Q: A methionine lies at one end of a binding site made mostly of beta strands, on a GIN domain-containing protein from Sphingomonas aerolata.

The target is MKGMRLDLAVSGAGSLAVKDAQADQLNATVIGTGRMTLAGRSARARLTVSGPGLIDATALAVDDLVVMQDGVGETRASARRTAQVTNSGAGSVTVAGTAACTVRAAATGPVICGR

The starting design, a 71-residue minibinder, is SDSDDNLELELEKDPETGEVDAKIRLIDNKVDLKEEKKRVKKAQKKFPQVKINVKVDEGGNPTLELEFLPQ

The two are predicted to dock like this:
Amino acid sequence: MKGMRLDLAVSGAGSLAVKDAQADQLNATVIGTGRMTLAGRSARARLTVSGPGLIDATALAVDDLVVMQDGVGETRASARRTAQVTNSGAGSVTVAGTAACTVRAAATGPVICGR
Amino acid sequence: SDSDDNLELELEKDPETGEVDAKIRLIDNKVDLKEEKKRVKKAQKKFPQVKINVKVDEGGNPTLELEFLPQ
């Protein structure tokens, strides 16, 4: 499937799982205590966690990644070409893969980028 | 608040380019599973390329699963 834009959001305590995504752009947002699990492939991805929730995108193959995290939650992702990370809370961000990684501003929580 | 505020499923395909825009939002207000299953069944007929399943976990929180199938 070619040329897909996929916009996903969880607000509250629910869970959203996506398998075998094939996208050009994937936007994912978790606000609150919920979680999102993402698998498949996307050329570009933007992941946002606000609050104590979780995005687990370790099974999502991404070329160009943007992560924005605020609060005490967690984002797990993978990127091949580029990754840009903002972590403005006490939570953690992990980006696996070979991407050239930029951490914007001094991160207030742990960021592991590159492997 | 009513149950149609809990789940938004929009899938559109541009007939000329084949580009697909999908918007899926899950907003957690105590879910009426019967109504959400009706909404999922309707979306499932419209978009057979996506397998959609909705459940409620042990705490009463909604779980939505999407599987994009090969074409």

How do they meet?

A: The binder's second strand pairs, backbone to backbone, with target G3 to S11, and its fourth with target S15 to K19. All structures and binding changes here are computed, not measured. Every swap is in the binder, and each round builds on the running best, initially the starting design.

Q: Do L26Y and L64F damage binding?

A: They do; predicted binding suffers. L26 lies against target G14 and S15, and L64 against target L16. The variant has no reliable placement, so its contacts are unknown, but aromatic rings may crowd these neighbouring spots.

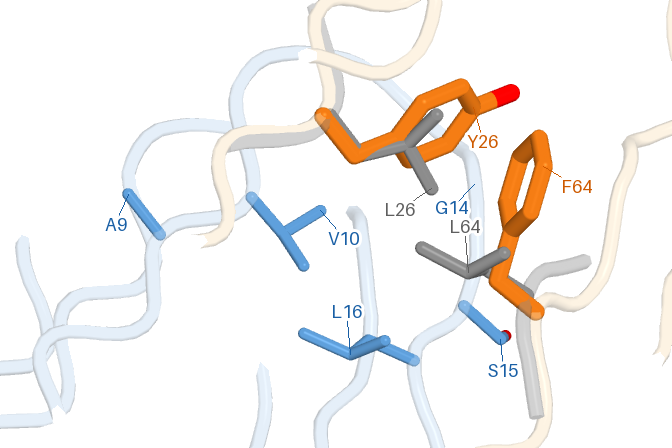
L26Y and L64F near target G14, S15 and L16, with old side chains gray, new ones orange and target residues blue. Dashes in these pictures mark polar contacts in a single prediction; the text counts only contacts that most of the models share.

Q: How do A22K, I27L, N61M and E67Q affect the favourability of binding?

A: It is predicted to fall. A22 pairs with target R5 and D7, and a lysine there might be repelled by the arginine. With four swaps and no dependable structure, the cause stays open.

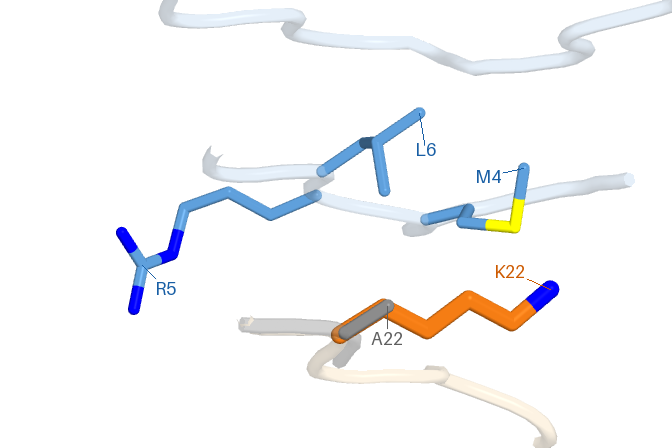
A22K beside target M4, R5 and L6.

Q: Is the L66G, F68V variant a stronger binder than the running best?

A: No, far weaker in the model, which cannot place it. L66 covers target L16 and V18, while F68 rests on target M4, L6, V18 and A21. Shrinking both probably strips away hydrophobic contact, and glycine also loosens strands.

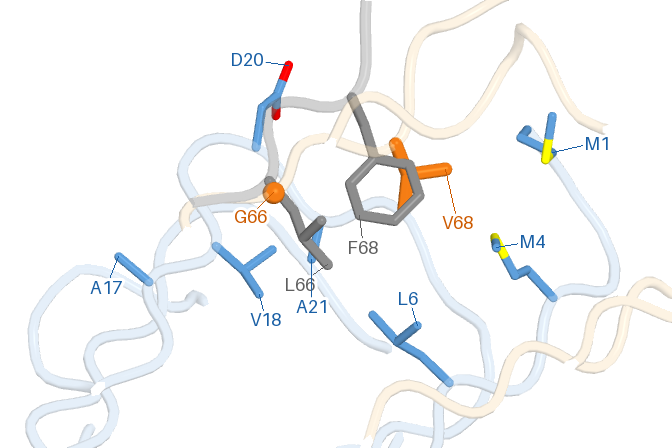
F68V and L66G near target M4, L6, V18 and A21.

Q: What do P62Y and Q71M mean for target engagement?

A: Weaker engagement is expected. Y62 keeps the backbone bond to target S15 but loses proline's contact with target G14, which may explain the drop. M71, at the previously free tail, only grazes target K2.

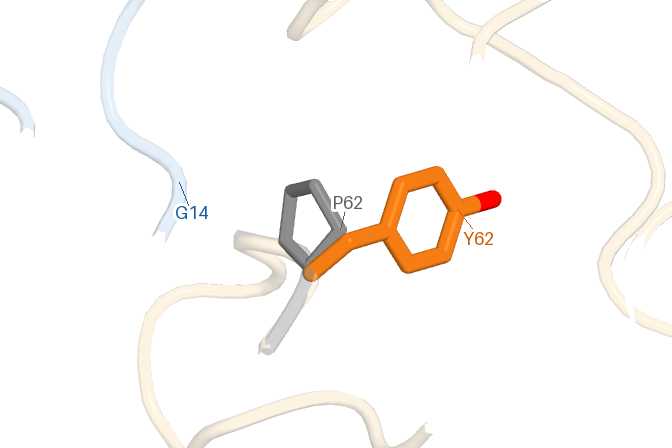
P62Y beside target G14.

Q: Would A22N, L66V, E67A and Q71A improve our hit?

A: No, a large predicted setback, with no trustworthy complex. Valine may fall short of target L16 and V18, which L66 reaches. E67A removes a like charge near target D20, but also shortens a side chain resting on target K19.

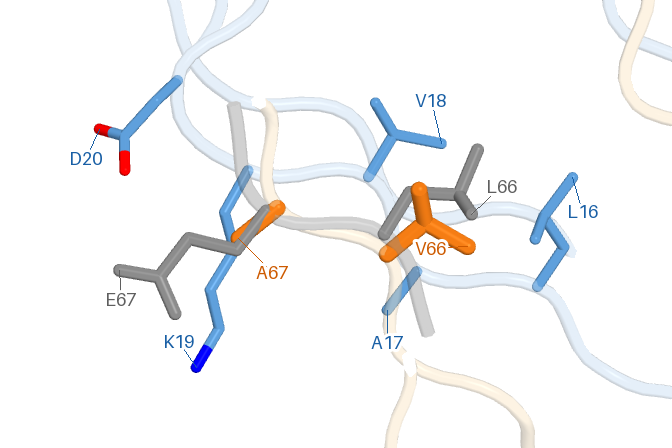
L66V and E67A near target L16, V18, K19 and D20.

Q: Do D28A and T63K harm binding?

A: They don't; modelled binding is stable. A28 keeps the backbone bond to target S11 but gives up the aspartate's contacts with target G12 and A13. K63 only brushes target S15, where threonine sat closer. Those contacts seem dispensable here, and the starting design stays.

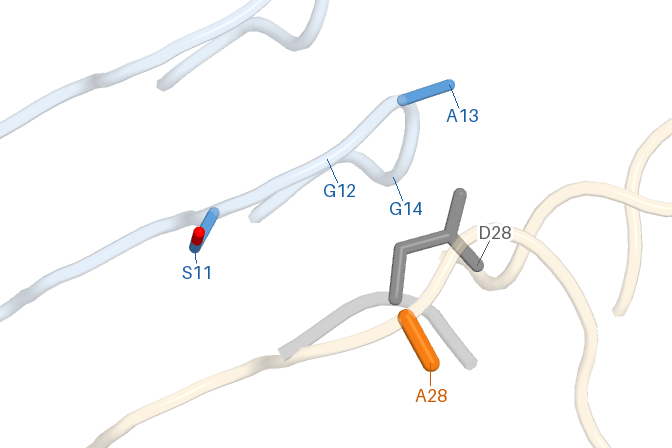
D28A beside target S11, G12 and A13.

Q: What happens to the favourability of binding with D21E, I24L, L26E and E65D?

A: It drops sharply in the prediction, and the arrangement becomes uncertain. I24 contacts target L8 and L16, and L26 lies by target G14. Putting a charge beside that hydrophobic patch is a plausible cost, though nothing isolates it.

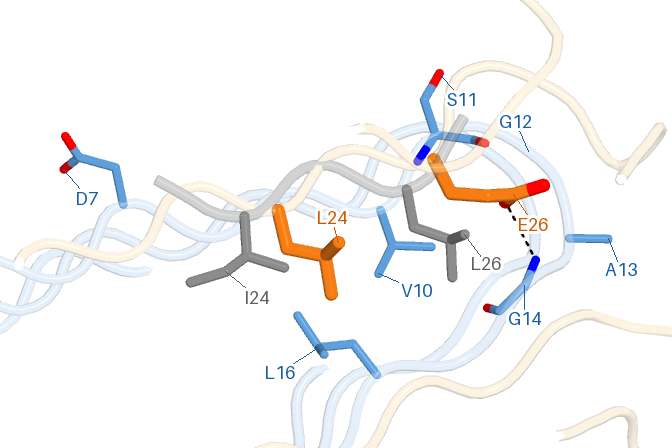
I24L and L26E near target V10, G14 and L16.

Q: Does the E19N, N61Y, T63S, L66E variant bind more strongly than the running best?

A: No, it is computed to be far weaker, and its position is unresolved. E19, N61 and T63 touch target G3, A13 and S15, respectively. The likeliest problem is L66E, since a carboxylate against target L16 and V18 would shed water without gaining a partner.

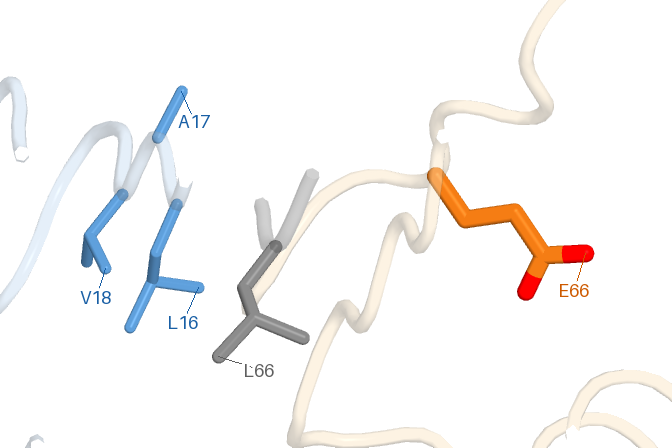
L66E near target L16, A17 and V18, with the variant laid onto the earlier design's pose.

Q: What follows for engagement from K23F and E65D?

A: No change is predicted. F23 lies against target D7 as lysine did, and D65 skims target A17 as glutamate did. A positive charge beside that target aspartate appears unnecessary. Neither swap is kept.

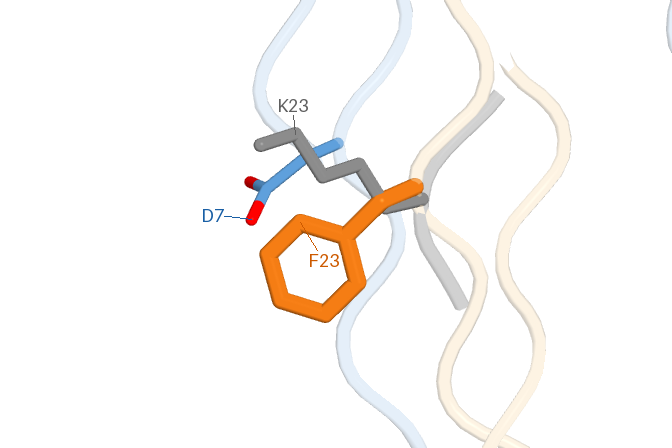
K23F beside target D7.

Q: Would taking D21S, R25Y, L26I and T63S improve our hit?

A: No, the model calls it a lateral change. S21 and S63 gain hydrogen bonds to target R5 and S15, Y25 stays against target A9, and I26 shifts from target G14 and S15 to V10 and L16. The new contacts bring no net gain, and the starting design remains.

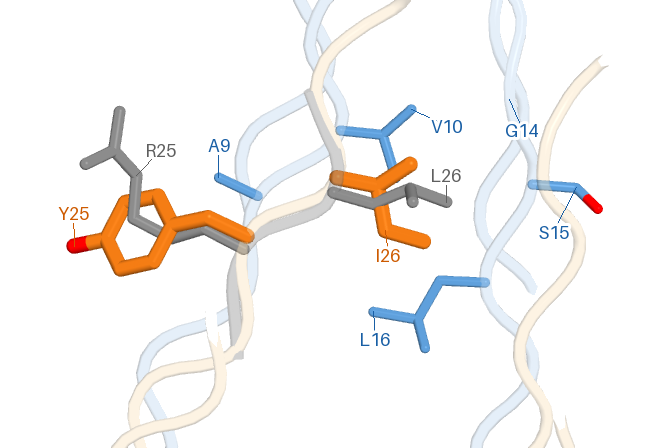
L26I and R25Y near target A9, V10 and L16.

Q: Do I24S and F68K damage binding?

A: They do; predicted binding suffers badly. I24 and F68 cover hydrophobic side chains, including target L8 and L6. No credible complex emerges, but a small polar group and a charge are probably poor substitutes.

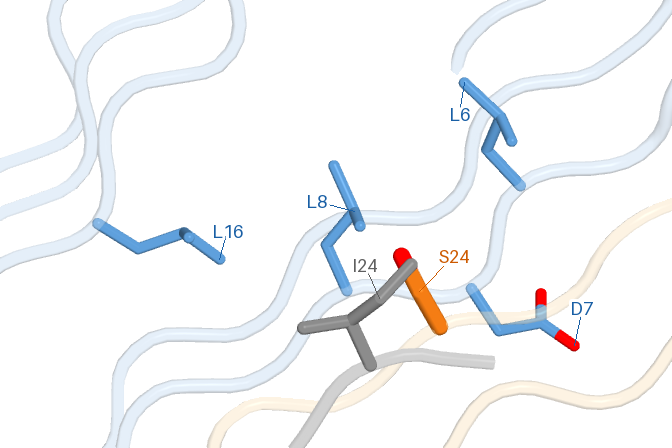
I24S near target L6, L8 and L16.

Q: How does the favourability of binding respond to D21E, I24L, R39E and K51R?

A: It is expected to decline, with no settled placement. R39 and K51 have no steady target contact, and D21 only grazes target R5. That casts suspicion on I24L, against target L8 and L16, though distant swaps could disturb the binder's fold.

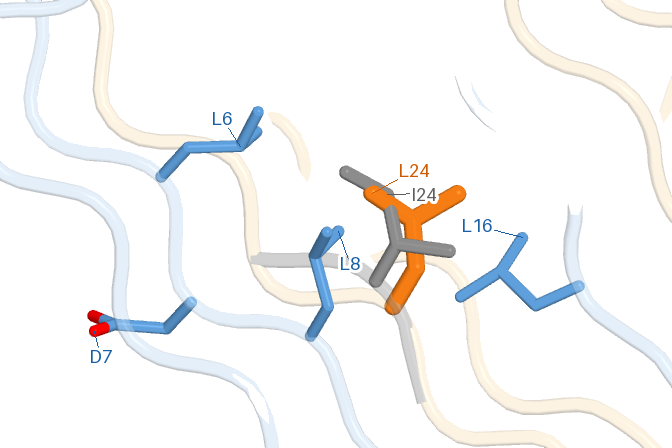
I24L near target L6, L8 and L16.

Q: Is the D21Y, Q49W, L64T, L66M variant stronger than the running best?

A: No, much weaker by prediction, and its contacts cannot be read. Both leucines normally meet target L16. Smaller, polar threonine and flexible methionine may cover it less well.

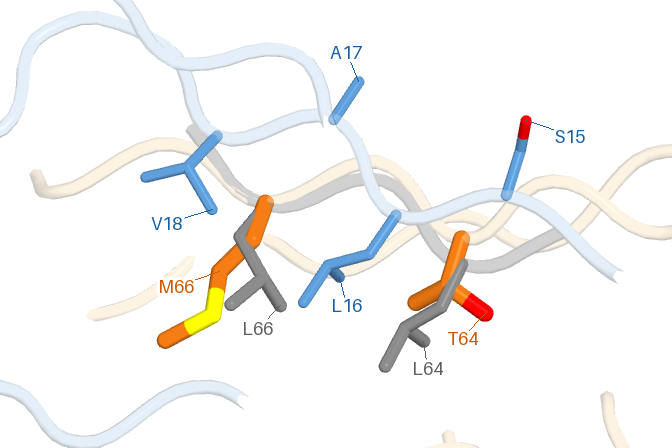
L66M and L64T near target L16 and V18.

Q: How would G18V, D21N, K23E and L64P alter engagement?

A: Far weaker engagement is expected, without a clear structure. L64 makes backbone bonds with target S15 and A17, and proline lacks the amide hydrogen such pairing needs. K23E also puts a like charge by target D7.

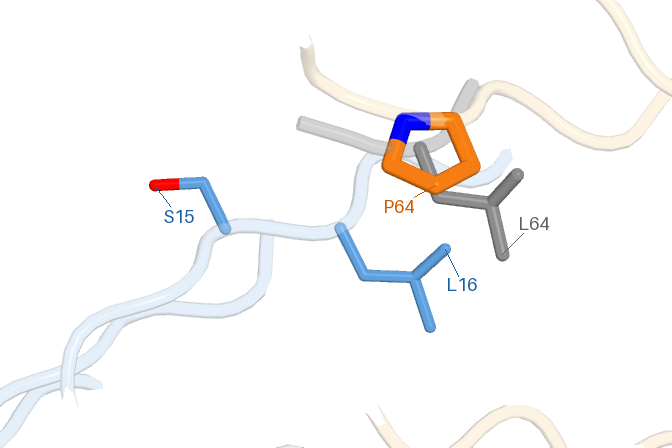
L64P beside target S15 and L16.

Q: Would I24L and R25Y improve our hit?

A: No, a predicted setback. L24 still touches target L8 and L16, and Y25 still touches target A9, but binder L66 loses target L16. R25Y appeared earlier in a neutral set, so leucine's different branching is the likelier cause.

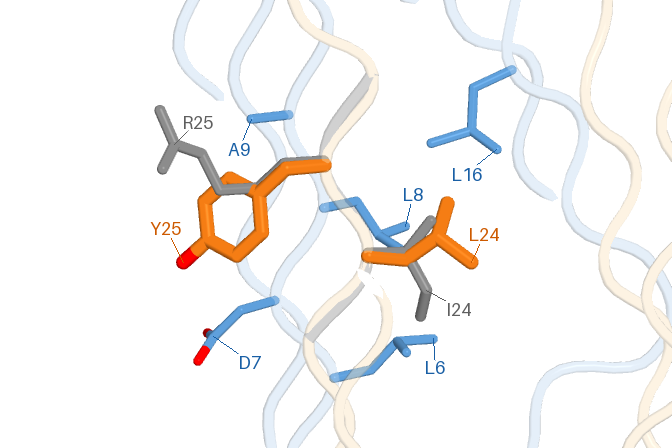
I24L and R25Y near target L8, A9 and L16.

Q: Do V20I, I24V, L26I and I27D hurt binding?

A: They don't; modelled binding improves, and this becomes the running best. V24 retains target L8 and L16, while I26 turns from target G14 and S15 to V10 and L16. Both are beta-branched, which suits strands and may help them fit together. D27, like the isoleucine before it, only skims target S11.

There are losses too. I20 lacks valine's backbone bonds to target G3 and R5, although binder D21 now bonds to the R5 backbone, and binder L66 leaves target L16 and V18. No single swap can take the credit.

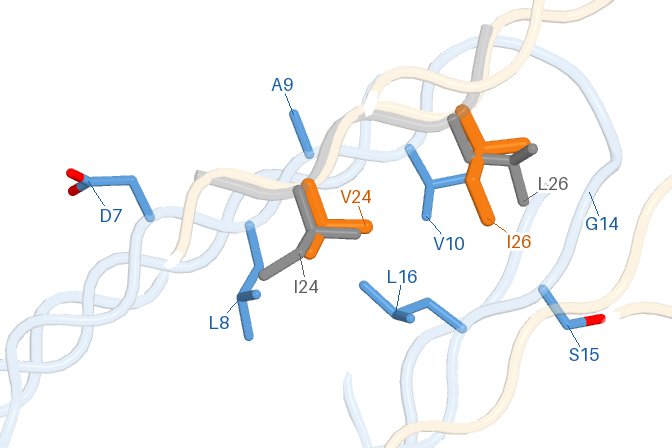
L26I and I24V near target L8, V10 and L16.

Q: How do T63S and F68Y affect the favourability of binding?

A: It rises greatly in the prediction, and both swaps join the running best. S63 hydrogen-bonds to target S15, which threonine only brushed in this design. Y68 keeps the ring's contacts with target M4, L6 and V18, with no evident new bond from its hydroxyl. The serine bond may help, but it also appeared in a neutral set, so the contacts don't fully explain the gain.

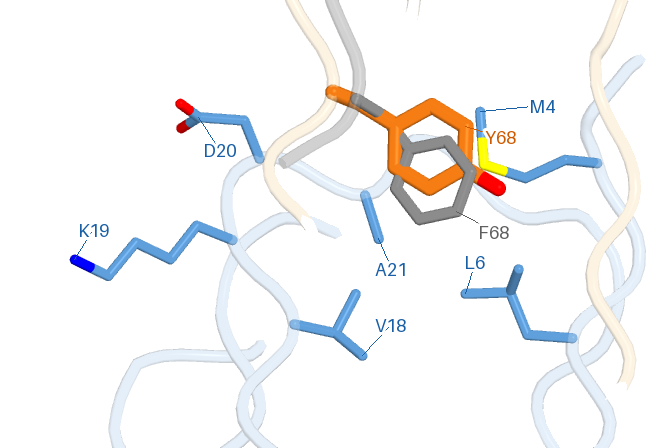
F68Y near target M4, L6 and V18.

Q: Is the D14T, D21Y, R25Q, L64A variant stronger than the running best?

A: No, far weaker as modelled. A64 keeps its backbone bonds but no longer reaches target L16, and binder Y68 loses target L6. Y21 gains a hydrogen bond to target D7, and binder E19 a salt bridge to target R5. These polar gains apparently cannot replace the hydrophobic contact.

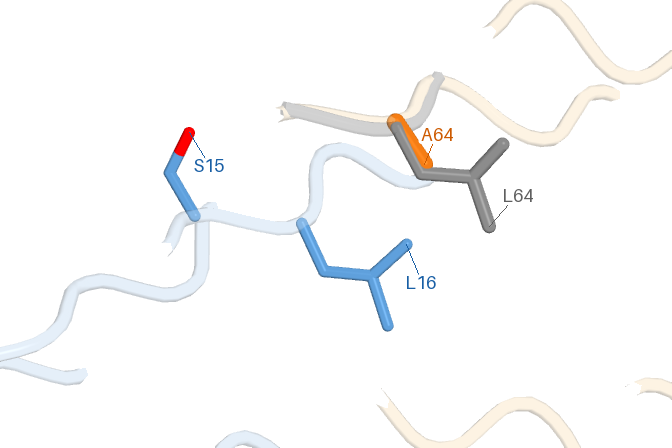
L64A beside target S15 and L16.

Q: What do S1D and S63K do to engagement?

A: Much weaker engagement is predicted, with no reliable placement. S1 has no steady target contact, while S63K removes the serine that bonds to target S15. Lysine was tolerated there alongside D28A in the starting design, so any penalty from it seems to depend on context.

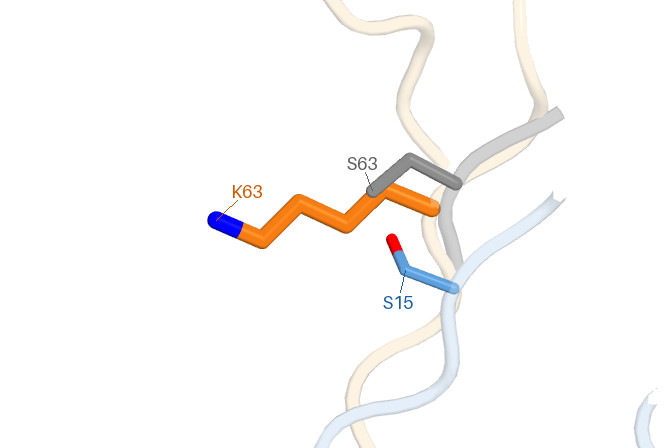
S63K beside target S15.

Q: Which design comes out best overall?

A: The one carrying V20I, I24V, L26I, I27D, T63S and F68Y. It has a confidently modelled interface and is predicted to bind far better than the start.

Its sequence is SDSDDNLELELEKDPETGEIDAKVRIDDNKVDLKEEKKRVKKAQKKFPQVKINVKVDEGGNPSLELEYLPQ

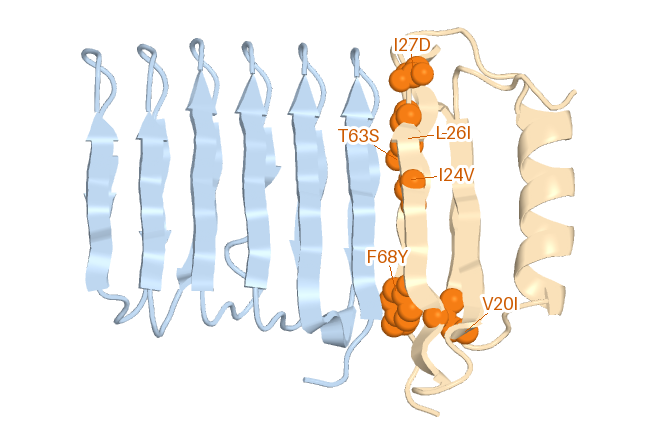
The whole final complex, target pale blue and binder pale orange, with side chains that differ from the start as orange spheres.

Q: What does this target want from a binder?

A: The predictions favor two paired strands, with binder positions 22, 24, 26 and 28 bonding along target R5 to S11, and 62, 64, 66 and 68 along target S15 to K19.

On that frame, they favor beta-branched V24 and I26 against target L8, V10 and L16, leucine at 64 against target L16, and an aromatic Y68 over target M4, L6 and V18. Serine at 63 suits target S15, and P62 and L66 look worth keeping. Binder positions 23, 25 and 65 seem more tolerant.

They disfavor leucine at 24, charges at 26, 66 or 68, proline in the paired stretch at 64, and shrinking 64, 66 or 68. Since every swap comes with others, these preferences for individual positions remain inferences.